Replacements in an antibody Fv against a core-binding domain protein

The target was the core-binding (CB) domain-containing protein from Bacillaceae.

Target sequence: MNFTDYLINVKNLNEVKASQYNHRLSTLKKYRIYNNEKVLSIHMLKRIKSLSKDTTKQYLRTINYHIEFLNDHNRM

Starting Fv, numbered sequentially along each chain: VH: QVQLVQSGAEVKKPGASVKVSCKASGYGFTDSIFHWVRQAPGQGLEWMGRIDLFRDTTKYAPRLQDRVTMTRDTSTSTVYMELSSLRSEDTAVYYCARLDPDNHDYWGQGTTVTVSS VL: DVVMTQSPLSLPVTLGQPASISCKSSQSLLDGEGDSLLNWFQQRPGQSPRRLIYEASNRDSGVPDRFSGSGSGTDFTLKISRVEAEDVGVYYCMQYRHDPFTFGQGTRLEIK

Backbone model:
């Protein structure tokens, strides 16, 4: 099970919404804010706020979902 | 700024195929989902399907699934919609759209396809 | 397929007055986050559609604040607080919770 499948099947999101979370995850990795850490940090929070004022909540949720995915499924 | 420019109008005979192009400019092409929507004269909007360029997947409306194909050419930032076995009821304006829930939508200008004998 | 039912289908409005358009779905549009996956689009005469509202209530970038969306689950409303001449066109709701995605029939807004 990959992250997209987790979002669709476990979090009950549709493919379009799951794809947008993957886009946000890609952006977080591009800017080196998040790199598959299994714990959210205050440093990540500060960098997300400076990245996007209007979508901070969506980026935080993206990281939290990915952390859940990694912790619940070991290695996907 | 993202901009979508579609290919020009087409006139086709029943049984032929049409391939409409949608060229994207701006950022984020390979991270996007593109939708195709058509509108018959005087009628409402009909969703035809989508191509997810990030996941490299397609989904088609069941009514059209046997006749529609959506593809991409990343080197030209272009998505395509091909509709085969054309009928007169396929006469419509065909739109491509990129619907980004974080920003705003982008629509092509529309491509008129006329199917007549 | 999820059936989207709009009412009214024709909406004549006096300039400066409010307008309200209803959209009802045959199935719940709620997802696992509690968001209702419903768009509202505007199509001005001779133009491509433009999204006004996403997730039932979020105004798209550049959309005037006189437009607002409300509702959850199956019952949705688009409101225009004061209709202007540029608001003439057809308004569509679209659900994107379930495949295939489906539109309402459209509501034609006209100035009387």
């Amino acid at each position: 099970m990959n992250f997209t499948d987790y979002l669709i099947n476990v979090k009950n999101l549709n493919e379009v919404k799951a794809s947008q979370y993957n886009h946000r995850l890609s952006t977080l990795k591009k800017y080196r804010i998040y790199n598959n850490e299994k714990v959210l940090s205050i440093h990540m929070l500060k960098r997300i706020k400076s990245l996007s004022k209007d979508t901070t909540k969506q980026y935080l949720r993206t990281i939290n979902y990915h952390i859940e995915f990694l912790n619940d499924h070991n290695r996907m | 700024q993202v901009q979508l420019v579609q290919s020009g109008a087409e006139v086709k005979k029943p049984g032929a195929s049409v391939k409409v192009s949608c060229k994207a400019s701006g950022y984020g092409f390979t991270d996007s989902i593109f939708h195709w929507v058509r509108q018959a004269p005087g009628q409402g909007l009909e969703w035809m399907g989508r191509i997810d360029l990030f996941r490299d997947t397609t989904k088609y409306a069941p009514r059209l699934q046997d006749r529609v194909t959506m593809t991409r050419d990343t080197s030209t930032s272009t998505v395509y919609m091909e509709l085969s076995s054309l009928r007169s009821e396929d006469t419509a304006v065909y739109y491509c759209a990129r619907l980004d829930p974080d920003n705003h939508d982008y629509w092509g200008q529309g491509t008129t396809v006329t199917v007549s004998s | 397929d999820v059936v989207m039912t709009q009412s009214p289908l024709s909406l004549p409005v006096t300039l400066g007055q409010p307008a309200s358009i209803s959209c009802k779905s045959s199935q719940s549009l709620l997802d696992g986050e509690g968001d209702s996956l419903l768009n509202w689009f505007q199509q001005r005469p001779g133009q491509s559609p433009r999204r006004l509202i996403y997730e039932a209530s979020n105004r798209d970038s550049g959309v005037p604040d006189r437009f607002s969306g409300s509702g959850s689950g199956t019952d949705f409303t688009l409101k225009i607080s004061r209709v202007e001449a540029e608001d003439v066109g057809v308004y569509y709701c679209m659900q994107y919770r379930h495949d295939p995605f489906t539109f309402g029939q459209g509501t034609r807004l006209e100035i009387k």

All structures here were computed, and every effect on binding is a prediction rather than a measurement.

1. The first design replaced heavy-chain Y27, a CDR-H1 residue with no lasting target contact, with valine. Relative to the reference (the best design so far, here the starting Fv), Y27V made the predicted interaction neither stronger nor weaker, and it was not kept. The valine also stayed off the target, which probably explained the tie, although light-chain E55 lost a salt bridge to target K17.

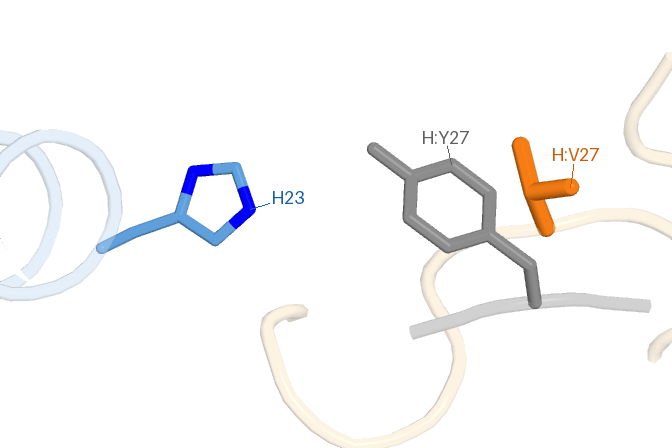
Heavy-chain Y27V with target H23, showing the old side chain in gray, the new one in orange and the target in blue. Only one of the repeated predictions is pictured each time, with dashes for its possible hydrogen bonds; only those that persist from model to model count as bonds in the text.

2. Heavy-chain D52N removed the charge from a CDR-H2 residue that hydrogen-bonded to target S19. Predicted affinity held steady, and the reference stayed. N52 rested against target E15, heavy-chain T57 gained a hydrogen bond to that glutamate, and heavy-chain R55 paired with target D5. Contacts with target V16, K17 and H23 were lost elsewhere, so gains and losses may have cancelled.

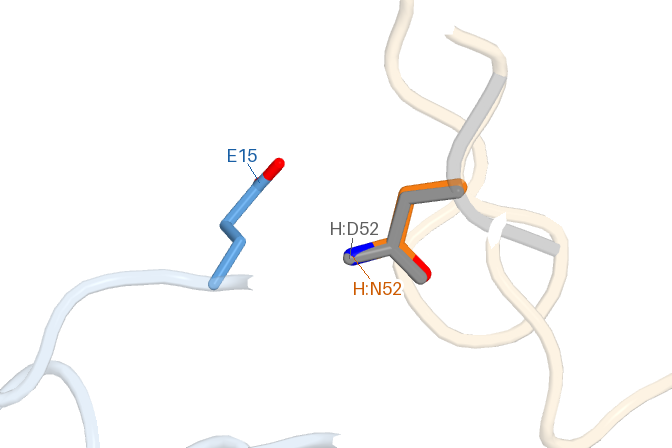
Heavy-chain D52N beside target E15, with the old binder laid onto the new pose.

3. This design combined heavy-chain D52G with light-chain D31Y and D35F. D52 had bonded to target S19, while both CDR-L1 aspartates formed salt bridges with target K17, and D31 also lay against target L13. The replacements greatly weakened predicted binding and were dropped. No reliable pose emerged. Removing two negative charges around one lysine was a plausible cause, but this design could not separate the three changes.

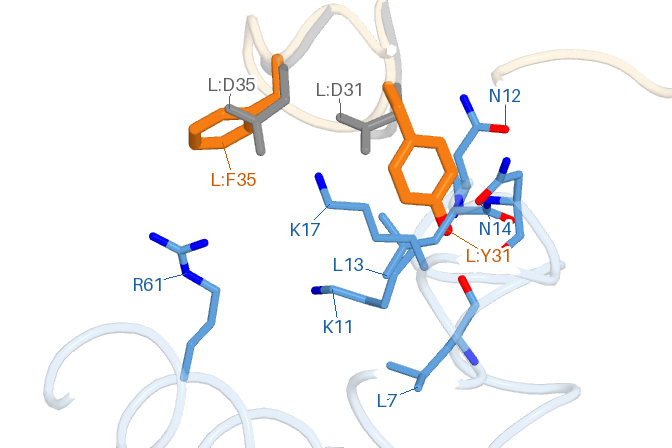
Light-chain D31Y and D35F laid onto the earlier pose, near target L13, N14, K17 and R61.

4. Light-chain E33F replaced a CDR-L1 glutamate that touched target L13, formed salt bridges with K17 and R61, and hydrogen-bonded to Y21 and Y65. Compared with the reference, its predicted binding was judged equivalent, and it was not kept. The phenylalanine lay against target K11, L13, Y21, R61 and Y65. Packing in this partly aromatic patch apparently made up for the lost polar bonds.

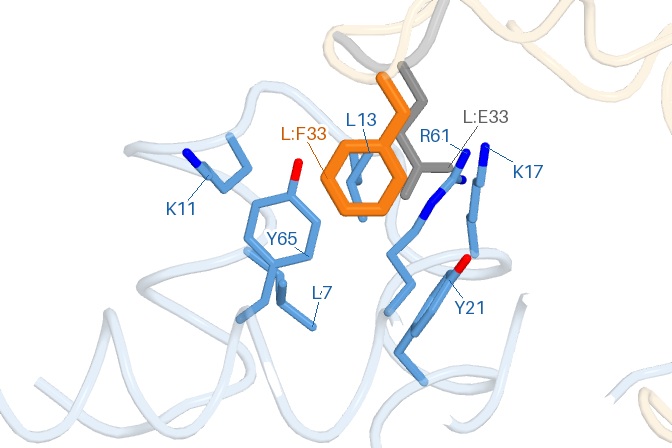
Light-chain E33F among target K11, L13, K17, Y21, R61 and Y65.

5. Light-chain D31Y was next made alone, replacing the aspartate that touched target L13 and paired with K17. In predicted binding, the variant was severely impaired, and it was discarded. It could not be placed on the target with confidence. This one replacement was thus enough for a large loss, perhaps because tyrosine both removed the charge and crowded the site.

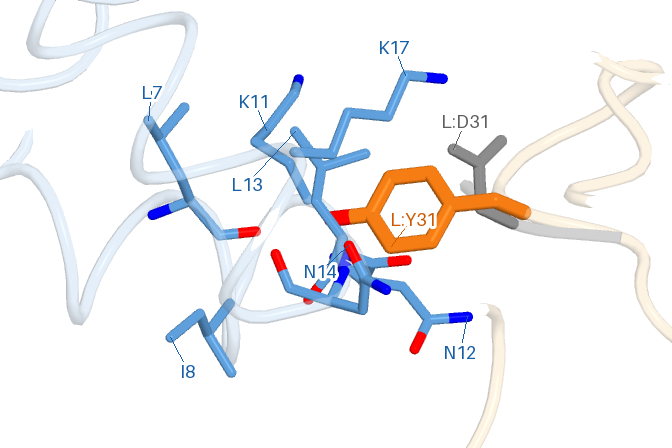
Light-chain D31Y laid onto the earlier pose, near target N12, L13, N14 and K17.

6. Light-chain D31L changed the same partner of target K17, while light-chain F101W enlarged a CDR-L3 ring that rested on target V16. The interface was predicted to bind far worse, and the reference stayed. There was no dependable pose to inspect. Loss of the aspartate was again a likely contributor, though the tryptophan could have added to it.

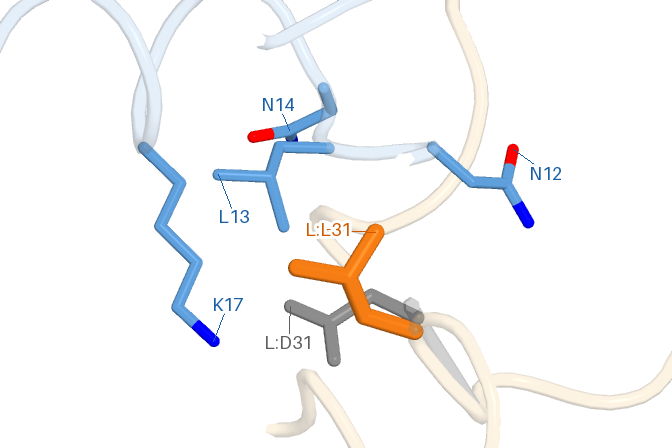
Light-chain D31L laid onto the earlier pose, near target N12, L13, N14 and K17.

7. Heavy-chain R55F replaced a CDR-H2 arginine that touched target T4 and paired with E15, and light-chain D31T replaced the aspartate at target L13 and K17. Relative to the reference, the pair made the predicted interaction weaker and was not kept. F55 lay against target T4, A18 and S19, while T31 retained only target L13. Both residues had given up a salt bridge, and either loss could have mattered.

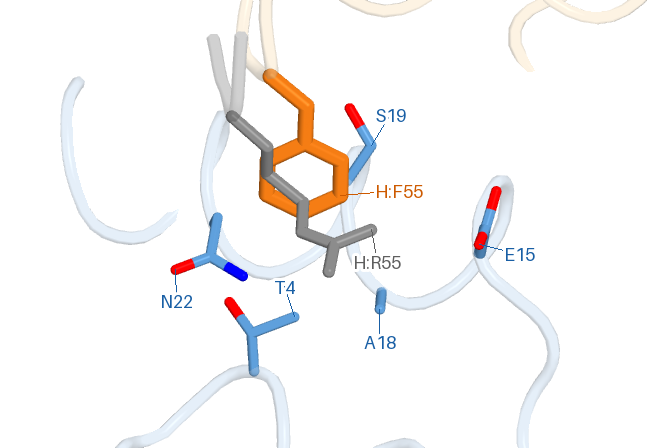
Heavy-chain R55F with target T4, E15, A18, S19 and N22.

8. Heavy-chain R50I replaced a CDR-H2 arginine that paired with target E15 and touched V16. Predicted affinity stayed level, and the reference was retained. The isoleucine made no lasting contact and the pose shifted, with heavy-chain I33 exchanging target V16 for E15 and light-chain G32 losing its backbone bond to target N12. The interface seemed able to rearrange around the missing arginine.

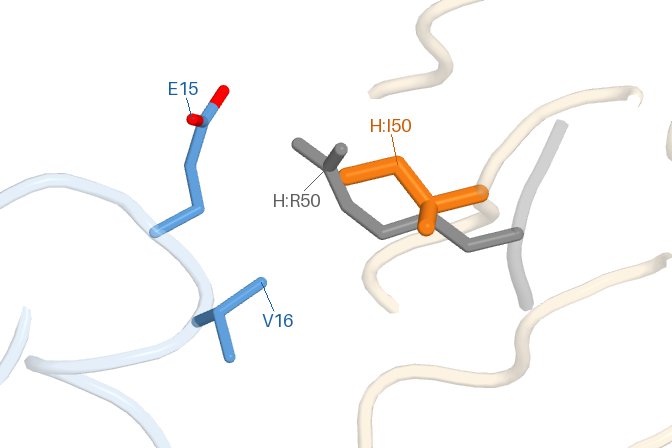
Heavy-chain R50I with target E15 and V16.

9. Light-chain D31F put a phenylalanine in place of the aspartate beside target L13 and K17. It sharply weakened predicted binding and was dropped. As with tyrosine, no trustworthy pose was found. The tyrosine hydroxyl was therefore unlikely to have been the problem, and the shared bulk and missing charge offered a better explanation.

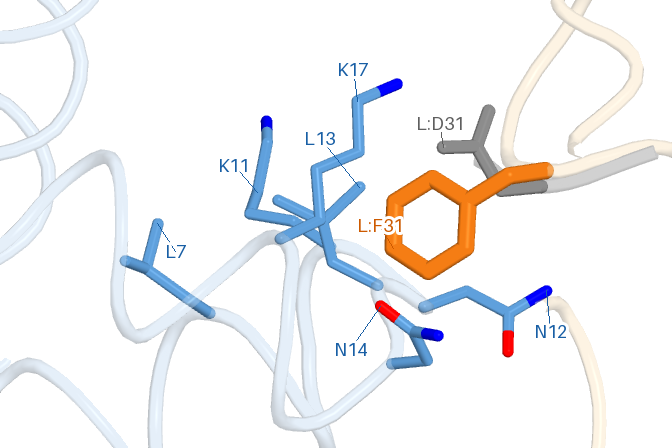
Light-chain D31F laid onto the earlier pose, near target K11, N12, L13, N14 and K17.

10. Light-chain Y96N shortened a CDR-L3 residue that made a backbone hydrogen bond to target N14. Against the reference, its predicted binding was judged far better, and it became the new reference. N96 kept the backbone bond, heavy-chain K59 gained a salt bridge to target E15, and light-chain F101 lost contact with target V16. Removing the ring may have let the Fv settle differently, but the contacts did not clearly explain so large a gain.

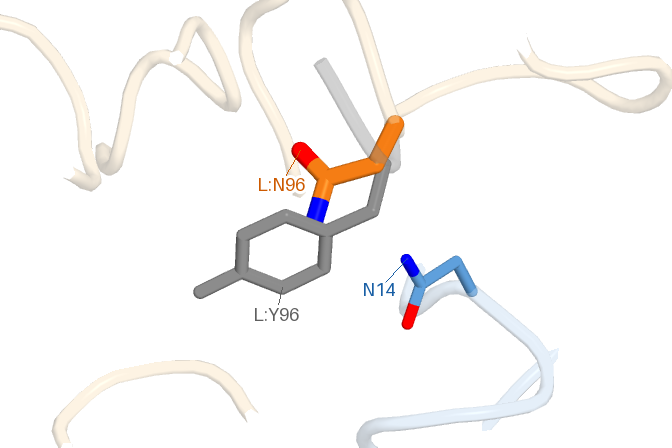
Light-chain Y96N with target N14.

11. Light-chain E33D shortened the glutamate that, in this reference, touched target L13, paired with K17 and hydrogen-bonded to Y21 and Y65. Predicted binding was essentially unchanged, so the reference stayed. D33 kept those polar bonds and added a salt bridge to target R61, while light-chain D31 settled against target L13 and K17. Either acid appeared to suit the site.

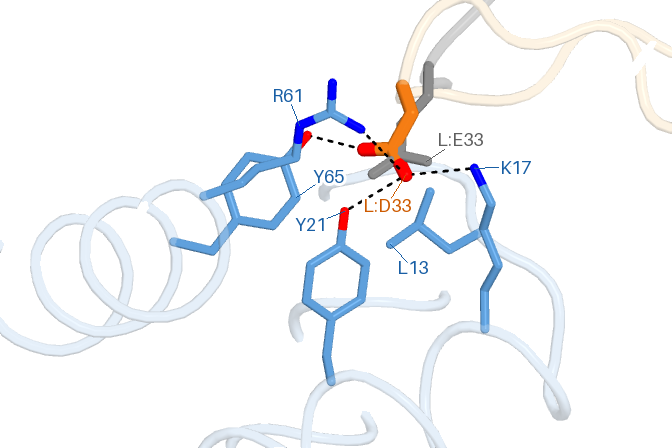
Light-chain E33D among target L13, K17, Y21, R61 and Y65.

12. This design repeated light-chain E33D and added light-chain L37D, at a CDR-L1 leucine that rested on target N14. The interface was predicted to bind worse, and the pair was dropped. D37 bonded to target N14 and K17, but light-chain D35 lost its bridge to K17, and D33 now reached only target K11 and Y65. Since E33D alone had been neutral, L37D was the likely cause, perhaps because another acid disturbed the existing network.

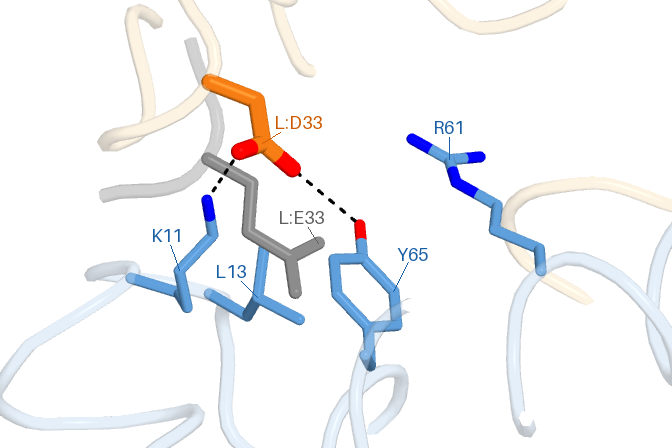
Light-chain E33D near target K11, L13, R61 and Y65, with the old binder laid onto the new pose.

13. Heavy-chain P101Y replaced a CDR-H3 proline lying against target V16 and Q20, and light-chain L37M replaced the leucine at target N14. Together they made the predicted interaction weaker than that of the reference and were not kept. Y101 touched target K17 and Q20, M37 also met K17, and heavy-chain K59 lost its bridge to target E15. Crowding around the target lysine was possible, but neither replacement was tested alone.

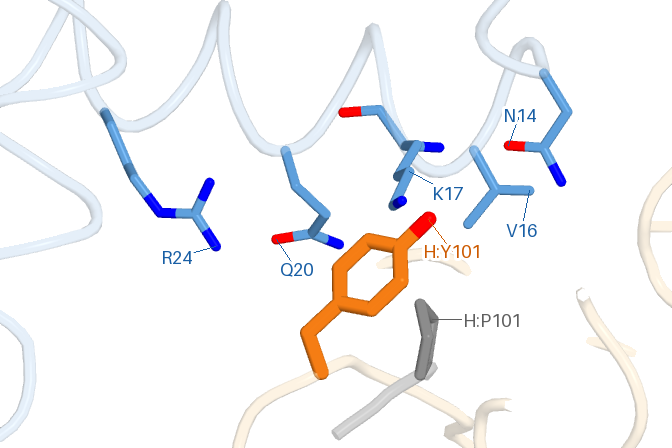
Heavy-chain P101Y with target N14, V16, K17, Q20 and R24.

14. Heavy-chain R55M replaced the arginine now contacting target E15 and S19, and heavy-chain D102R reversed the charge of a CDR-H3 residue that only grazed target Q20 and Q58. Predicted affinity went up, and this design became the reference. M55 lay against target S19 and N22, whereas R102 sat near the like charges of target K17 and R61. Methionine packing may have outweighed that repulsion, but the contacts did not settle which replacement helped.

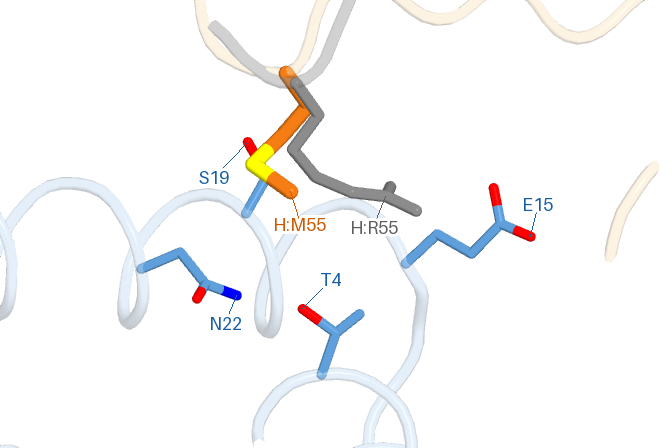
Heavy-chain R55M with target T4, E15, S19 and N22.

15. Three acids entered together as heavy-chain F54E and M55D and light-chain L37D. F54 had covered target N22, H23 and S26, M55 had touched target S19 and N22, and L37 had brushed target N14 and K17. The set greatly weakened predicted binding and was discarded. E54 hydrogen-bonded to target H23, D55 had no stable partner, and D37 again bonded to target N14 and K17. Heavy-chain D31 and D52 lost their hydrogen bonds to the target. Lost nonpolar packing in CDR-H2 probably added to the suspected cost of L37D.

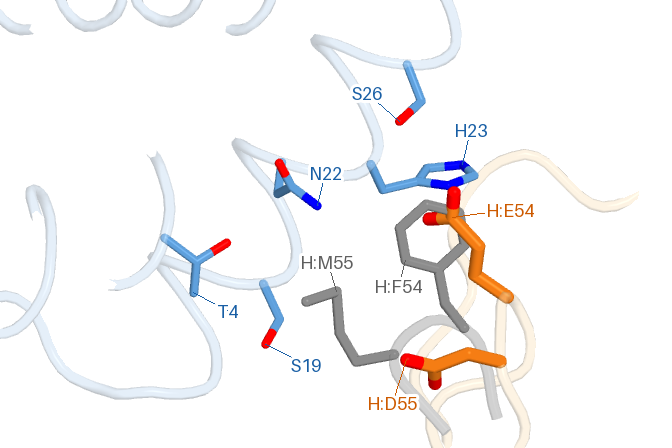
Heavy-chain F54E and M55D with target S19, N22, H23 and S26.

16. This design carried light-chain D31G, L37I and D99P. D31 had paired with target K17, L37 had lightly touched target N14 and K17, and D99 in CDR-L3 had sat near the like charge of target E15. Its predicted binding was judged far worse than that of the reference, which stayed. No convincing pose was obtained. The result fitted the other losses of D31, although glycine or proline could also have altered the loops.

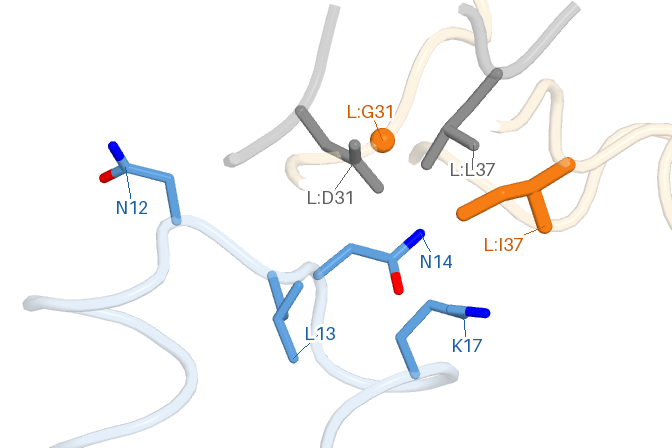
Light-chain D31G and L37I laid onto the earlier pose, near target N12, L13, N14 and K17.

17. Heavy-chain L99Q and D105L changed two CDR-H3 residues without lasting target contacts, and light-chain E33D shortened the acid at target L13, K17, Y21 and Y65. Predicted binding was improved, and all three were kept. Q99 just reached target V16 and Q20, L105 stayed off the target, and D33 added a salt bridge to target R61. Heavy-chain P101 exchanged target V16 and Q20 for H23. E33D had been neutral on an earlier reference, so reshaping of CDR-H3 may have contributed, but no single replacement could be credited.

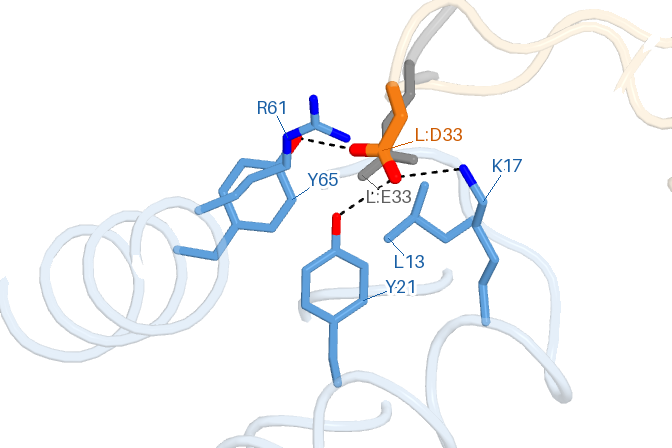
Light-chain E33D with target L13, K17, Y21, R61 and Y65.

Design 17 was the best overall, with a confidently modeled interface and far better predicted binding than the start. It carried heavy-chain R55M, L99Q, D102R and D105L, and light-chain E33D and Y96N.

Final Fv: VH: QVQLVQSGAEVKKPGASVKVSCKASGYGFTDSIFHWVRQAPGQGLEWMGRIDLFMDTTKYAPRLQDRVTMTRDTSTSTVYMELSSLRSEDTAVYYCARQDPRNHLYWGQGTTVTVSS VL: DVVMTQSPLSLPVTLGQPASISCKSSQSLLDGDGDSLLNWFQQRPGQSPRRLIYEASNRDSGVPDRFSGSGSGTDFTLKISRVEAEDVGVYYCMQNRHDPFTFGQGTRLEIK

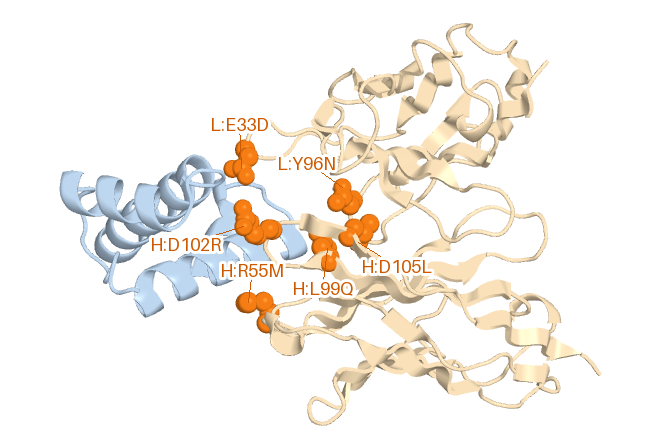
The final complex, with the target in pale blue, the binder in pale orange and side chains that differ from the start as orange spheres.

Taken together, the predictions favored an acidic CDR-L1 around target K17, formed by light-chain positions 31, 33 and 35. Aspartate at 31 was the clearest preference, since every design that replaced it fared worse. Position 33 accepted either acid or phenylalanine against target Y21, R61 and Y65, while D35 was never tested alone. The one large gain came from asparagine in place of tyrosine at light-chain 96, beside target N14.

On the heavy-chain side, the favored designs laid nonpolar F54 and M55 against the target helix at S19, N22 and H23, flanked by hydrogen bonds from heavy-chain D31 and D52. Heavy-chain R50 and K59 supplied positive charge to target E15, though R50 was replaceable. The predictions argued against aromatic rings at light-chain 31 and, less certainly because the replacements came in groups, against acids at light-chain 37 or heavy-chain 54 and 55, and against extra bulk near target K17.